# Notebook: fitting an antibody Fv to an XRE family transcriptional regulator

## The starting design and how it sits

The target is an XRE family transcriptional regulator from Paenibacillaceae; proteins of this family typically bind DNA through a helix-turn-helix domain. The binder is an antibody Fv, a VH and a VL domain. Structures and binding effects alike are computed here, and nothing has been measured. Residues are numbered sequentially along each chain.

Target sequence: MSLGSRIKELRLKRNFTQQDMADRLTMGRSNFGHIENDRVTPTSEDLQTLADILKTSTDYLLGRTDDPEQINSRNGIEDTPEIRAIQRAARNMSSNDQKKMLNMIKAAFEEAFSEDD

Starting design: VH: EVQLQESGPSLVKPSQTLSLTCSVTGDSITDDLWSWIRKFPGNKLEYMGYIFNSRNKNYHPSLKSRISITRDTSKNQHYLQLSSVTTEDTATYYCANGGRAYWGEGTLVTVSA VL: DIVLTQSPATLSVTPGDSVSLSCRASQSVDEFLHWYQQKSHESPRLLIKYRSALESGIPSRFSGSGSGTDFTLSINSVETEDFGMYFCQQNFGSTTTFGGGTKLEIK

The predicted pose of the binder on its target:
């Protein structure tokens, strides 16, 4: 499937009109239509926004995978009860508390992190 | 205005194949997804699946072994086939577009001996 | 499958009352929760898409709200044409599912 066809199928599955997508991308409906019809290649920024709106990955839209769903929501670390609990807690934390949590995790599990972390 | 109309037999015997047609007027079927939804006695709705094109279809997992959705763009129609029916398949069958803003009138199909 | 549980099953009200219908999802459906009305002998009618966006032509007395897994359809000052079945529907998961419905009936 082409980039435009993948966008169109997901848009229709998510109940979005072309106007709904254009509004969310802050562009004209005709411009969005050109993207869906493979007449215009979206910018890398627009492609990321498309993936976010359609709840998919840029890899799927670009044809690098046939799985339209995000890896983290099905088979990734986010699927475990422990990771979901950590994510919920982090959402309730300030930026300073998140940094504190990261430092504690690094200290306890040094082999899981690189120097660039 | 986009209009959808279901057609097909209202009575089907157990173990047979249920075959329904959705005729679309006012727009081309190549511009949307086309779905089948059924409503059981007791008001339960079940989304059966959709067709986007001949290579891109999606079916409810519980129906996957028995269902086929196809289309004929020259007739502007899409079709439902459900094989090996039982009395539990008795329902009102609707076709709808992907956004479900346009629905057919529905057709009651009764499965009985 | 993502299960949608609607409550109450039946809600009896007098025209002019304001009401709320509940839909609970077995897991998060993000914004992809939609509401339909179905009257006797009619096809379903889309009311609200994406949790809270009113479909074109739907009266403003209808509104949607919610977060996470809990969603609400509200009708401010019920009118006689509002009686019927109300269904929620999600299309976030790989399989689209509907709730069991709430019947809104005259008291």
């Amino acid at each position: 499937m082409s980039l435009g066809s993948r966008i169109k199928e997901l848009r229709l599955k998510r109940n979005f009109t072309q106007q709904d997508m254009a509004d969310r991308l802050t562009m004209g409906r005709s411009n969005f239509g050109h993207i869906e019809n493979d007449r215009v290649t979206p910018t890398s920024e627009d492609l990321q926004t498309l993936a976010d709106i359609l709840k998919t990955s840029t890899d799927y839209l670009l044809g690098r995978t046939d799985d339209p769903e995000q890896i983290n929501s099905r088979n990734g670390i986010e699927d475990t009860p422990e990771i979901r609990a950590i994510q919920r807690a982090a959402r309730n934390m300030s930026s300073n508390d998140q940094k504190k949590m990261l430092n504690m995790i690094k200290a306890a599990f040094e082999e899981a992190f690189s120097e660039d972390d | 205005e986009v209009q959808l109309q279901e057609s097909g037999p209202s009575l089907v015997k157990p173990s047979q194949t249920l075959s329904l047609t959705c005729s679309v007027t006012g727009d081309s079927i190549t511009d949307d997804l086309w779905s089948w939804i059924r409503k059981f006695p007791g008001n339960k709705l079940e989304y059966m699946g959709y067709i986007f094109n001949s290579r891109n279809k999606n079916y409810h997992p519980s129906l996957k072994s028995r269902i086929s959705i196809t289309r004929d763009t020259s007739k502007n129609q899409h079709y439902l086939q459900l094989s090996s029916v039982t009395t539990e398949d008795t329902a009102t069958y609707y076709c709808a577009n992907g956004g479900r803003a346009y629905w057919g009138e529905g057709t009651l199909v009764t499965v009985s001996a | 499958d993502i299960v949608l549980t609607q409550s109450p099953a039946t809600l009896s009200v007098t025209p002019g009352d304001s009401v709320s219908l509940s839909c609970r999802a077995s897991q998060s459906v993000d914004e992809f929760l939609h509401w339909y009305q179905q009257k006797s002998h009619e096809s379903p009618r889309l009311l609200i898409k994406y949790r809270s966006a009113l479909e074109s032509g739907i009266p403003s007395r209808f509104s949607g709200s919610g977060s996470g897994t809990d969603f609400t359809l509200s009708i401010n000052s019920v009118e006689t044409e509002d009686f019927g079945m109300y269904f929620c529907q999600q299309n976030f998961g790989s399989t689209t599912t509907f709730g069991g419905g709430t019947k809104l009936e005259i008291k």

VH covers one side of the site. Leu33 in CDR-H1 rests on target Leu12 and Lys13, while in CDR-H2 Tyr50 hydrogen-bonds to Glu9 and Phe52 lies across Met1, Lys8, Glu9 and Leu12. VL takes the other side. Its Asp30 and Glu31 form salt bridges with target Lys55 and Arg24, Lys49 pairs with Asp20, and Tyr50 and the CDR-L3 loop follow the stretch from Lys13 to Phe16.

## The VL side: framework, CDR-L1 and CDR-L3

Step 1 pairs VL Lys49 to Trp-free His with VL Ser94 to Trp. That is, Lys49 becomes His in the framework beside CDR-L2, and Ser94 becomes Trp in CDR-L3. The effect of the pair on binding is predicted to be neutral, and the parent sequence stays as it was. Lys49 had a salt bridge with target Asp20; His49 only grazes Asn15. Ser94 made slight contact with Lys13 and Glu69, whereas Trp94 lies against Leu10, Lys13, Pro68 and Glu69, and its backbone hydrogen-bonds to Lys13 and Glu69. VH Arg100 loses its hydrogen bond to Asn15. Perhaps the Trp's larger surface offsets the lost charge pair.

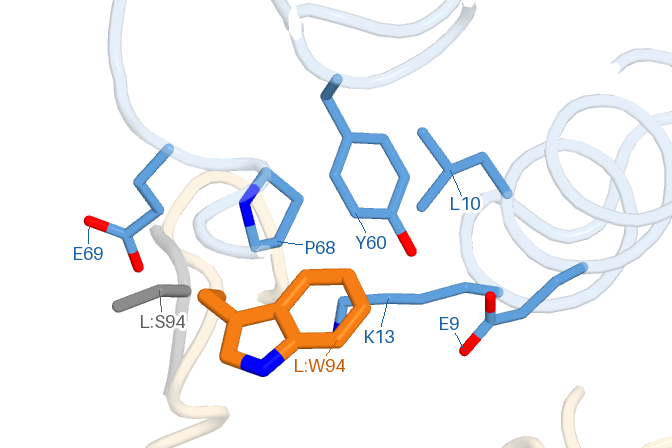
VL Ser94 to Trp near target Leu10, Lys13, Pro68 and Glu69, with the old binder laid onto the new pose; old side chain gray, new one orange, target residues blue. Here and below, any dashes link polar atoms that lie close in one sampled model; a bond that most other predictions lack is treated as absent in the text.

Step 2 pairs VL Asp30 to Glu in CDR-L1 with VL Phe92 to Tyr in CDR-L3. After these mutations, the predicted affinity for the target is about the same, and the parent sequence is kept. Glu30 holds the same salt bridge with target Lys55 that Asp30 had. Tyr92, like Phe92, rests on Lys55 while its backbone hydrogen-bonds to Arg14. Both mutations conserve the chemistry, acid for acid and ring for ring, which probably explains the small effect.

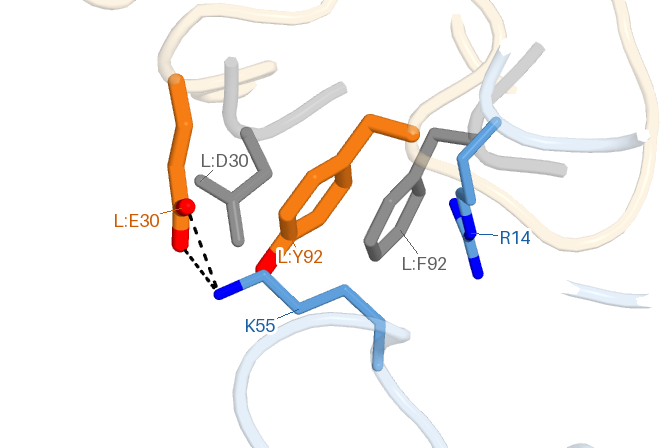
VL Phe92 to Tyr and VL Asp30 to Glu, beside target Arg14 and Lys55.

## CDR-H2 facing CDR-L3

Step 3 pairs VH Asn56 to Ser in CDR-H2 with VL Ser94 to Ile in CDR-L3. If I had to sum up the pair in a word, it'd be better, as a prediction, and the variant becomes the new parent sequence. Asn56 rested on target Met1; Ser56 still does, and adds a hydrogen bond to Glu9. Ser94 had only light contact with Lys13 and Glu69, and Ile94 now makes a backbone hydrogen bond to Lys13. The new bond to Glu9 may help, but the two mutations are not separated.

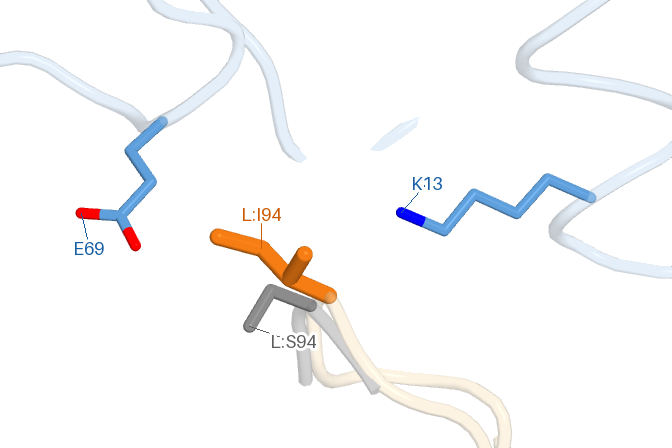
VL Ser94 to Ile, with target Lys13 and Glu69.

Step 4 pairs VH Phe52 to His in CDR-H2 with VL Gly93 to Ile in CDR-L3. With this pair, the binder is predicted to hold the target far less firmly, so the parent sequence stands. Phe52 had covered Met1, Lys8, Glu9 and Leu12, and Gly93 lightly met Lys13 and Arg14. The model settles on no reliable placement for the variant, so new contacts can't be read. His is smaller and more polar than Phe, and likely a weaker cover for Met1 and Leu12.

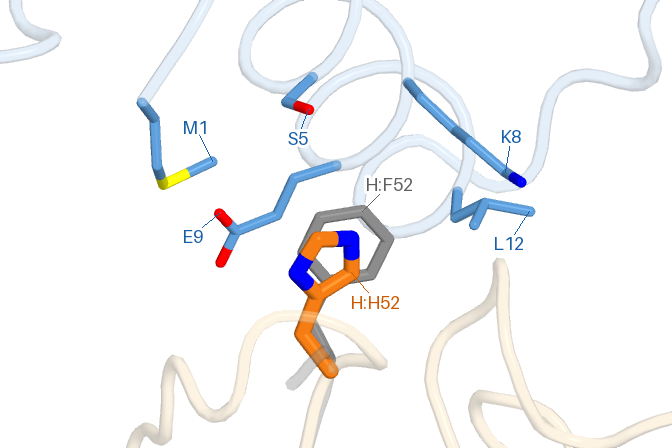
VH Phe52 to His, laid onto the earlier design's pose, with target Met1, Ser5, Lys8, Glu9 and Leu12.

Step 5 pairs VH Arg55 to Glu in CDR-H2 with VL Phe92 to Tyr, seen before in step 2. Against the parent sequence, the pair is predicted to leave a better binder, and it is carried forward. Arg55 had no steady contact with the target; Glu55 rests on Met1. Tyr92 again keeps the contacts of Phe92 with Arg14 and Lys55. The added contact with Met1 may contribute, though no variant tests Glu55 alone.

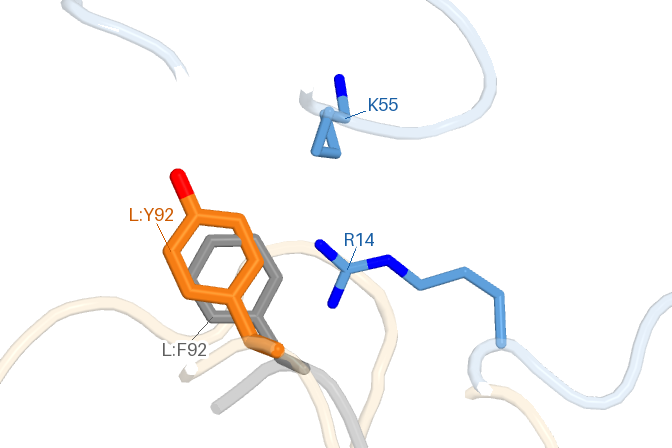
VL Phe92 to Tyr, with target Arg14 and Lys55.

## CDR-H3, CDR-H1 and the CDR-L3 loop

Step 6 pairs VH Gly99 to Asp in CDR-H3 with VL Tyr92 to Glu in CDR-L3. The effect on binding is predicted to be strongly negative, and the parent sequence stays. Gly99 lightly touched target Leu12 and Asn15, while Tyr92 rested on Lys55 and bonded to Arg14 through its backbone. The variant has no dependable modelled placement. Glu lacks the aromatic ring that lay against Lys55, a possible part of the loss.

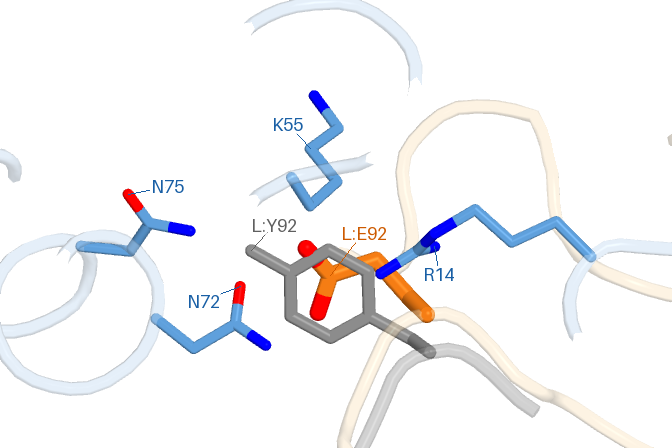
VL Tyr92 to Glu, with target Arg14, Lys55, Asn72 and Asn75.

Step 7 pairs VH Thr30 to Ile with VH Leu33 to Ile, both in CDR-H1. After these mutations, the predicted affinity is lower, and the parent sequence is unchanged. Thr30 loses its faint contact with target Lys8. Ile33 still rests on Leu12 and Lys13, just as Leu33 did. The contacts don't explain the drop.

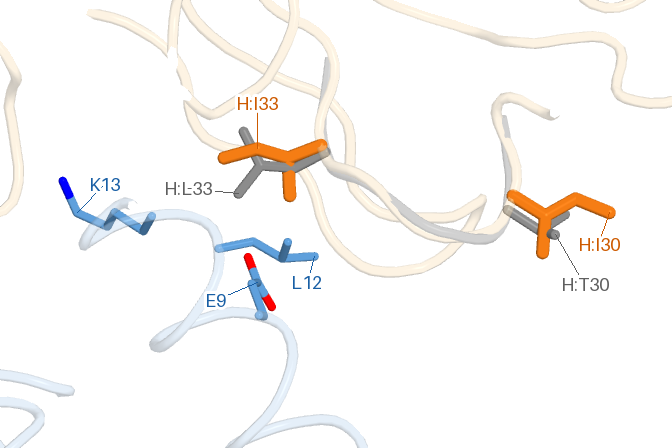
VH Leu33 to Ile and VH Thr30 to Ile, with target Glu9, Leu12 and Lys13.

Step 8 pairs VH Leu33 to Met in CDR-H1 with VL Asn91 to Glu in CDR-L3. In a word, the pair is predicted to be much worse, and the parent sequence stays. Leu33 had its usual place on Leu12 and Lys13. Asn91 hydrogen-bonded through its side chain to the backbone of Lys13, and through its own backbone to Arg14. No trustworthy pose replaces these contacts. Glu swaps a neutral amide for a negative charge, which may suit that spot poorly, but Met33 could share the blame.

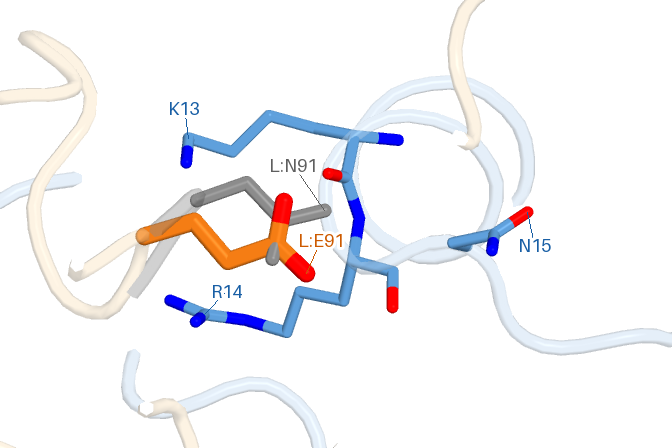
VL Asn91 to Glu, with target Lys13, Arg14 and Asn15.

## The central contacts: CDR-H2, CDR-L2 and CDR-H1

Step 9 pairs VH Phe52 to Asp in CDR-H2 with VL Tyr50 to Val in CDR-L2. With this pair, the binder is predicted to hold the target far less firmly, and the parent sequence is kept. Phe52 had come to cover Ser5 as well as Met1, Lys8, Glu9 and Leu12. Tyr50 rested on Asn15 and Phe16, its side chain bonded to the backbone of Arg14, Asn15 and Phe16. The variant's placement is again uncertain. A small, charged Asp probably cannot replace the broad, greasy Phe.

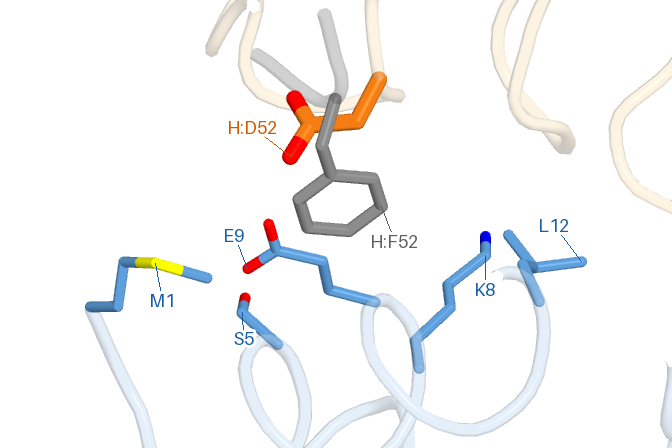
VH Phe52 to Asp, with target Met1, Ser5, Lys8, Glu9 and Leu12.

Step 10 pairs VH Tyr50 to Val in CDR-H2 with VL Thr96 to Leu in CDR-L3. Against the parent sequence, the pair is predicted to leave a far poorer binder, and it is not kept. Tyr50 had bonded to target Glu9 and rested on Glu9 and Lys13; Val50 only skims Asn15. Leu96 moves from slight contact with Lys13 to a place on Asn15. The whole pose shifts, and VH Phe52 leaves Met1 and Ser5, despite a new salt bridge between VH Asp32 and Arg11. Val has no polar group to bond with Glu9, a likely part of the cost.

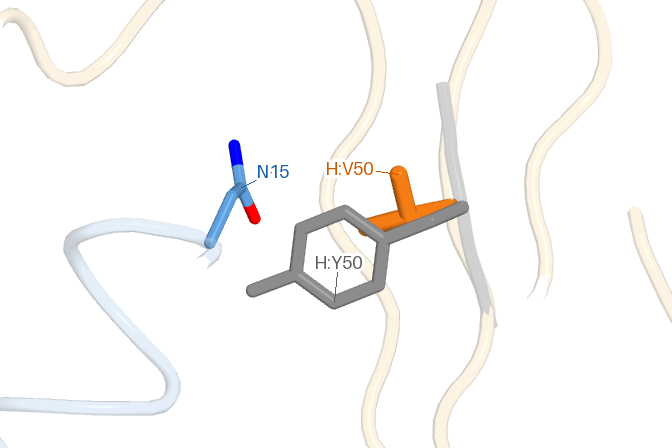
VH Tyr50 to Val, with target Asn15 and the old binder laid onto the new pose.

Step 11 pairs VH Leu33 to Thr in CDR-H1 with VL Ile94 to Leu in CDR-L3. The effect on binding is predicted to be strongly negative, and the parent sequence remains. Thr33 keeps Leu12 but loses Lys13. Leu94 stays on Glu69, as Ile94 did, and adds a backbone hydrogen bond to it. The pose shifts, and VH Tyr50 loses its contacts with Glu9 and Lys13. Thr is smaller and more polar than Leu, so it may anchor less well.

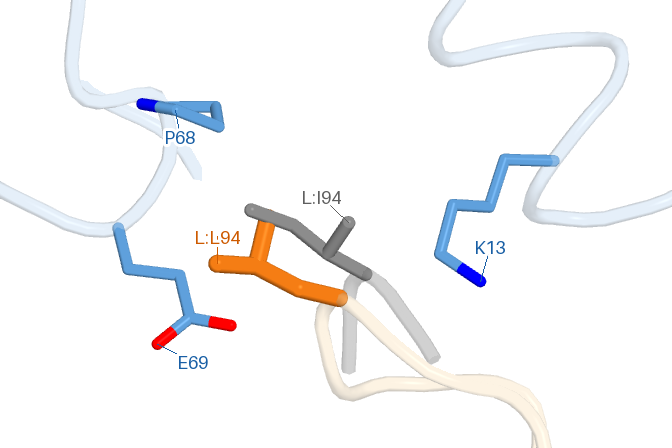
VL Ile94 to Leu, with target Lys13, Pro68 and Glu69 and the old binder laid onto the new pose.

Step 12 pairs VH Ser54 to Glu in CDR-H2 with VL Tyr50 to Val in CDR-L2. After these mutations, the predicted affinity is higher, and the variant becomes the parent sequence. Neither Ser54 nor Glu54 has a steady contact. Val50 gives up Tyr50's hydrogen bonds and keeps only Phe16, yet VL Lys49 now pairs with Asp20 and bonds to the backbone of Asn15, while VL His34 rests on Asn15. The smaller Val may leave room for these neighbors. Since Val50 is tolerated here, the loss in step 9 more likely stems from Phe52.

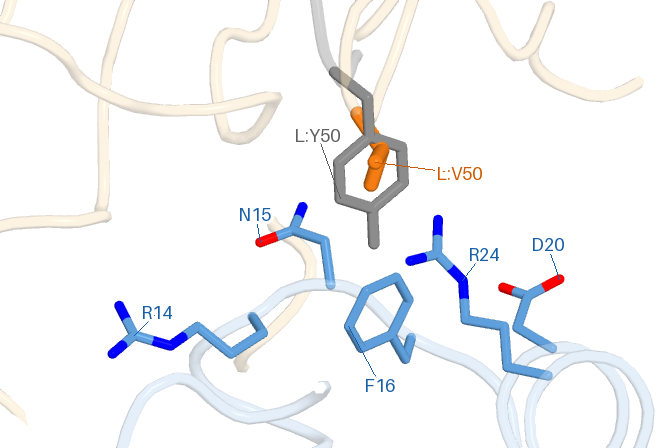
VL Tyr50 to Val, with target Arg14, Asn15, Phe16, Asp20 and Arg24.

## Charges around the edge

Step 13 pairs VL Glu31 to Asp in CDR-L1 with VL Thr96 to Asp in CDR-L3. In a word, the pair is predicted to be neutral, and the parent sequence stays. Asp31 loses the salt bridge that Glu31 made with target Arg24, while Asp96, where Thr had no steady contact, gains one with Lys13. One charge pair probably makes up for the other.

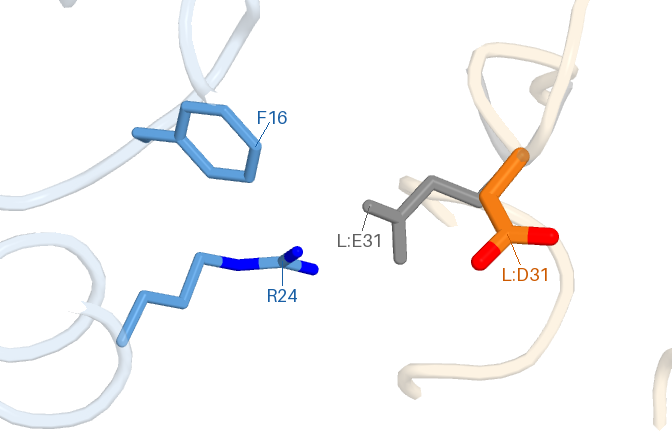
VL Glu31 to Asp, with target Phe16 and Arg24.

Step 14 pairs VH Thr30 to Glu with VH Asp32 to Lys, both in CDR-H1. With this pair, the binder is predicted to hold the target far less firmly, and the parent sequence is kept. Glu30 loses Thr30's slight contact with Lys8. Lys32 still just reaches Leu12, as Asp32 did, but VH Phe52 comes away from Leu12. Lys32 also puts a positive charge near a basic stretch of the target, which may be unfavorable.

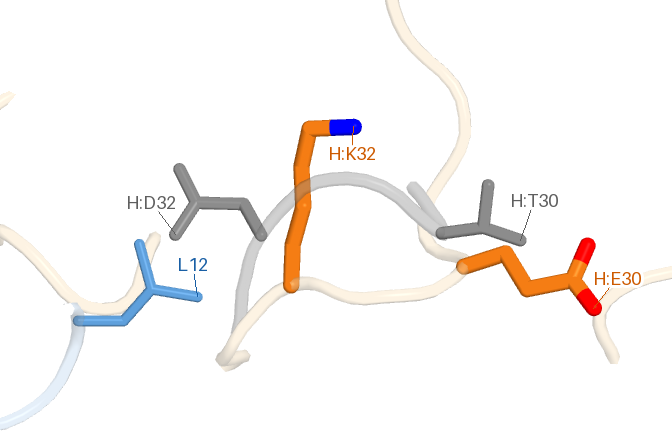
VH Asp32 to Lys and VH Thr30 to Glu, with target Leu12.

Step 15 pairs VH Leu33 to Tyr in CDR-H1 with VL Tyr92 to Lys in CDR-L3. Against the parent sequence, the pair is predicted to leave a far poorer binder, and it is not carried forward. Tyr33 still meets Leu12 and Lys13, and Lys92 still meets Arg14 and Lys55. Around them, VH Phe52 loses Leu12, and the salt bridges of VL Asp30 with Lys55 and VL Lys49 with Asp20 disappear. As with Glu in step 6, Lys92 lacks an aromatic ring, which may matter.

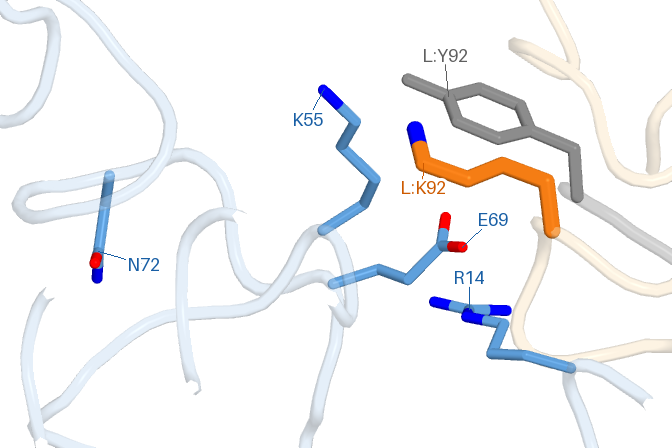
VL Tyr92 to Lys, with target Arg14, Lys55, Glu69 and Asn72.

## The final interface and what this target wants

The best design is the parent sequence set in step 12. It carries VH Ser54 to Glu, Arg55 to Glu and Asn56 to Ser, with VL Tyr50 to Val, Phe92 to Tyr and Ser94 to Ile. It is predicted to bind far better than the start, though its modelled interface is only moderately certain.

Final design: VH: EVQLQESGPSLVKPSQTLSLTCSVTGDSITDDLWSWIRKFPGNKLEYMGYIFNEESKNYHPSLKSRISITRDTSKNQHYLQLSSVTTEDTATYYCANGGRAYWGEGTLVTVSA VL: DIVLTQSPATLSVTPGDSVSLSCRASQSVDEFLHWYQQKSHESPRLLIKVRSALESGIPSRFSGSGSGTDFTLSINSVETEDFGMYFCQQNYGITTTFGGGTKLEIK

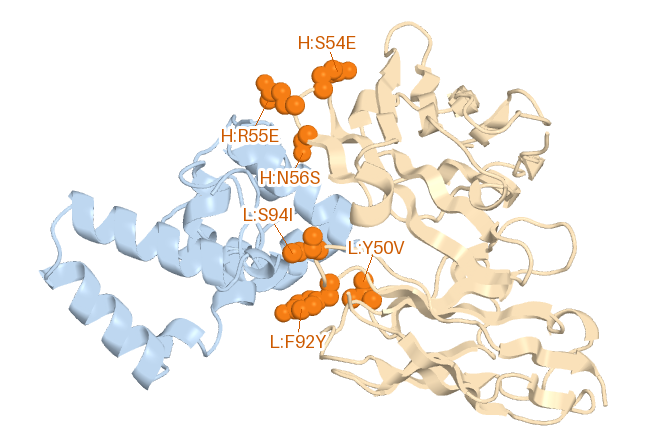
The whole final complex, target pale blue and binder pale orange, with the side chains that differ from the start as orange spheres.

The predictions favor a broad aromatic at VH 52, over target Met1, Ser5, Lys8, Glu9 and Leu12; both polar replacements came with large losses. They favor Leu at VH 33, since Ile, Met, Thr and Tyr all appear in losing pairs, though never alone. Tyr at VH 50 appears worth keeping for Glu9, as does a small polar Ser at VH 56.

On VL, an aromatic at 92 suits Lys55: Phe and Tyr serve alike, while Glu and Lys each came with a large loss. Asn91 is best left to bond with the Lys13 to Asn15 stretch. Val is accepted at position 50, beside Phe16. Acids at 30 and 31 can pair with Lys55 and Arg24, and Lys49 with Asp20, but step 13 suggests that a charge pair can be moved. Position 94 is less clear, because Ile, Trp and Leu were each tried with a different partner.

The main things to avoid are polar or charged replacements at VH 52, loss of the ring at VL 92, and added positive charge at VH 32. Because mutations came in pairs, most of these lessons remain likely rather than settled.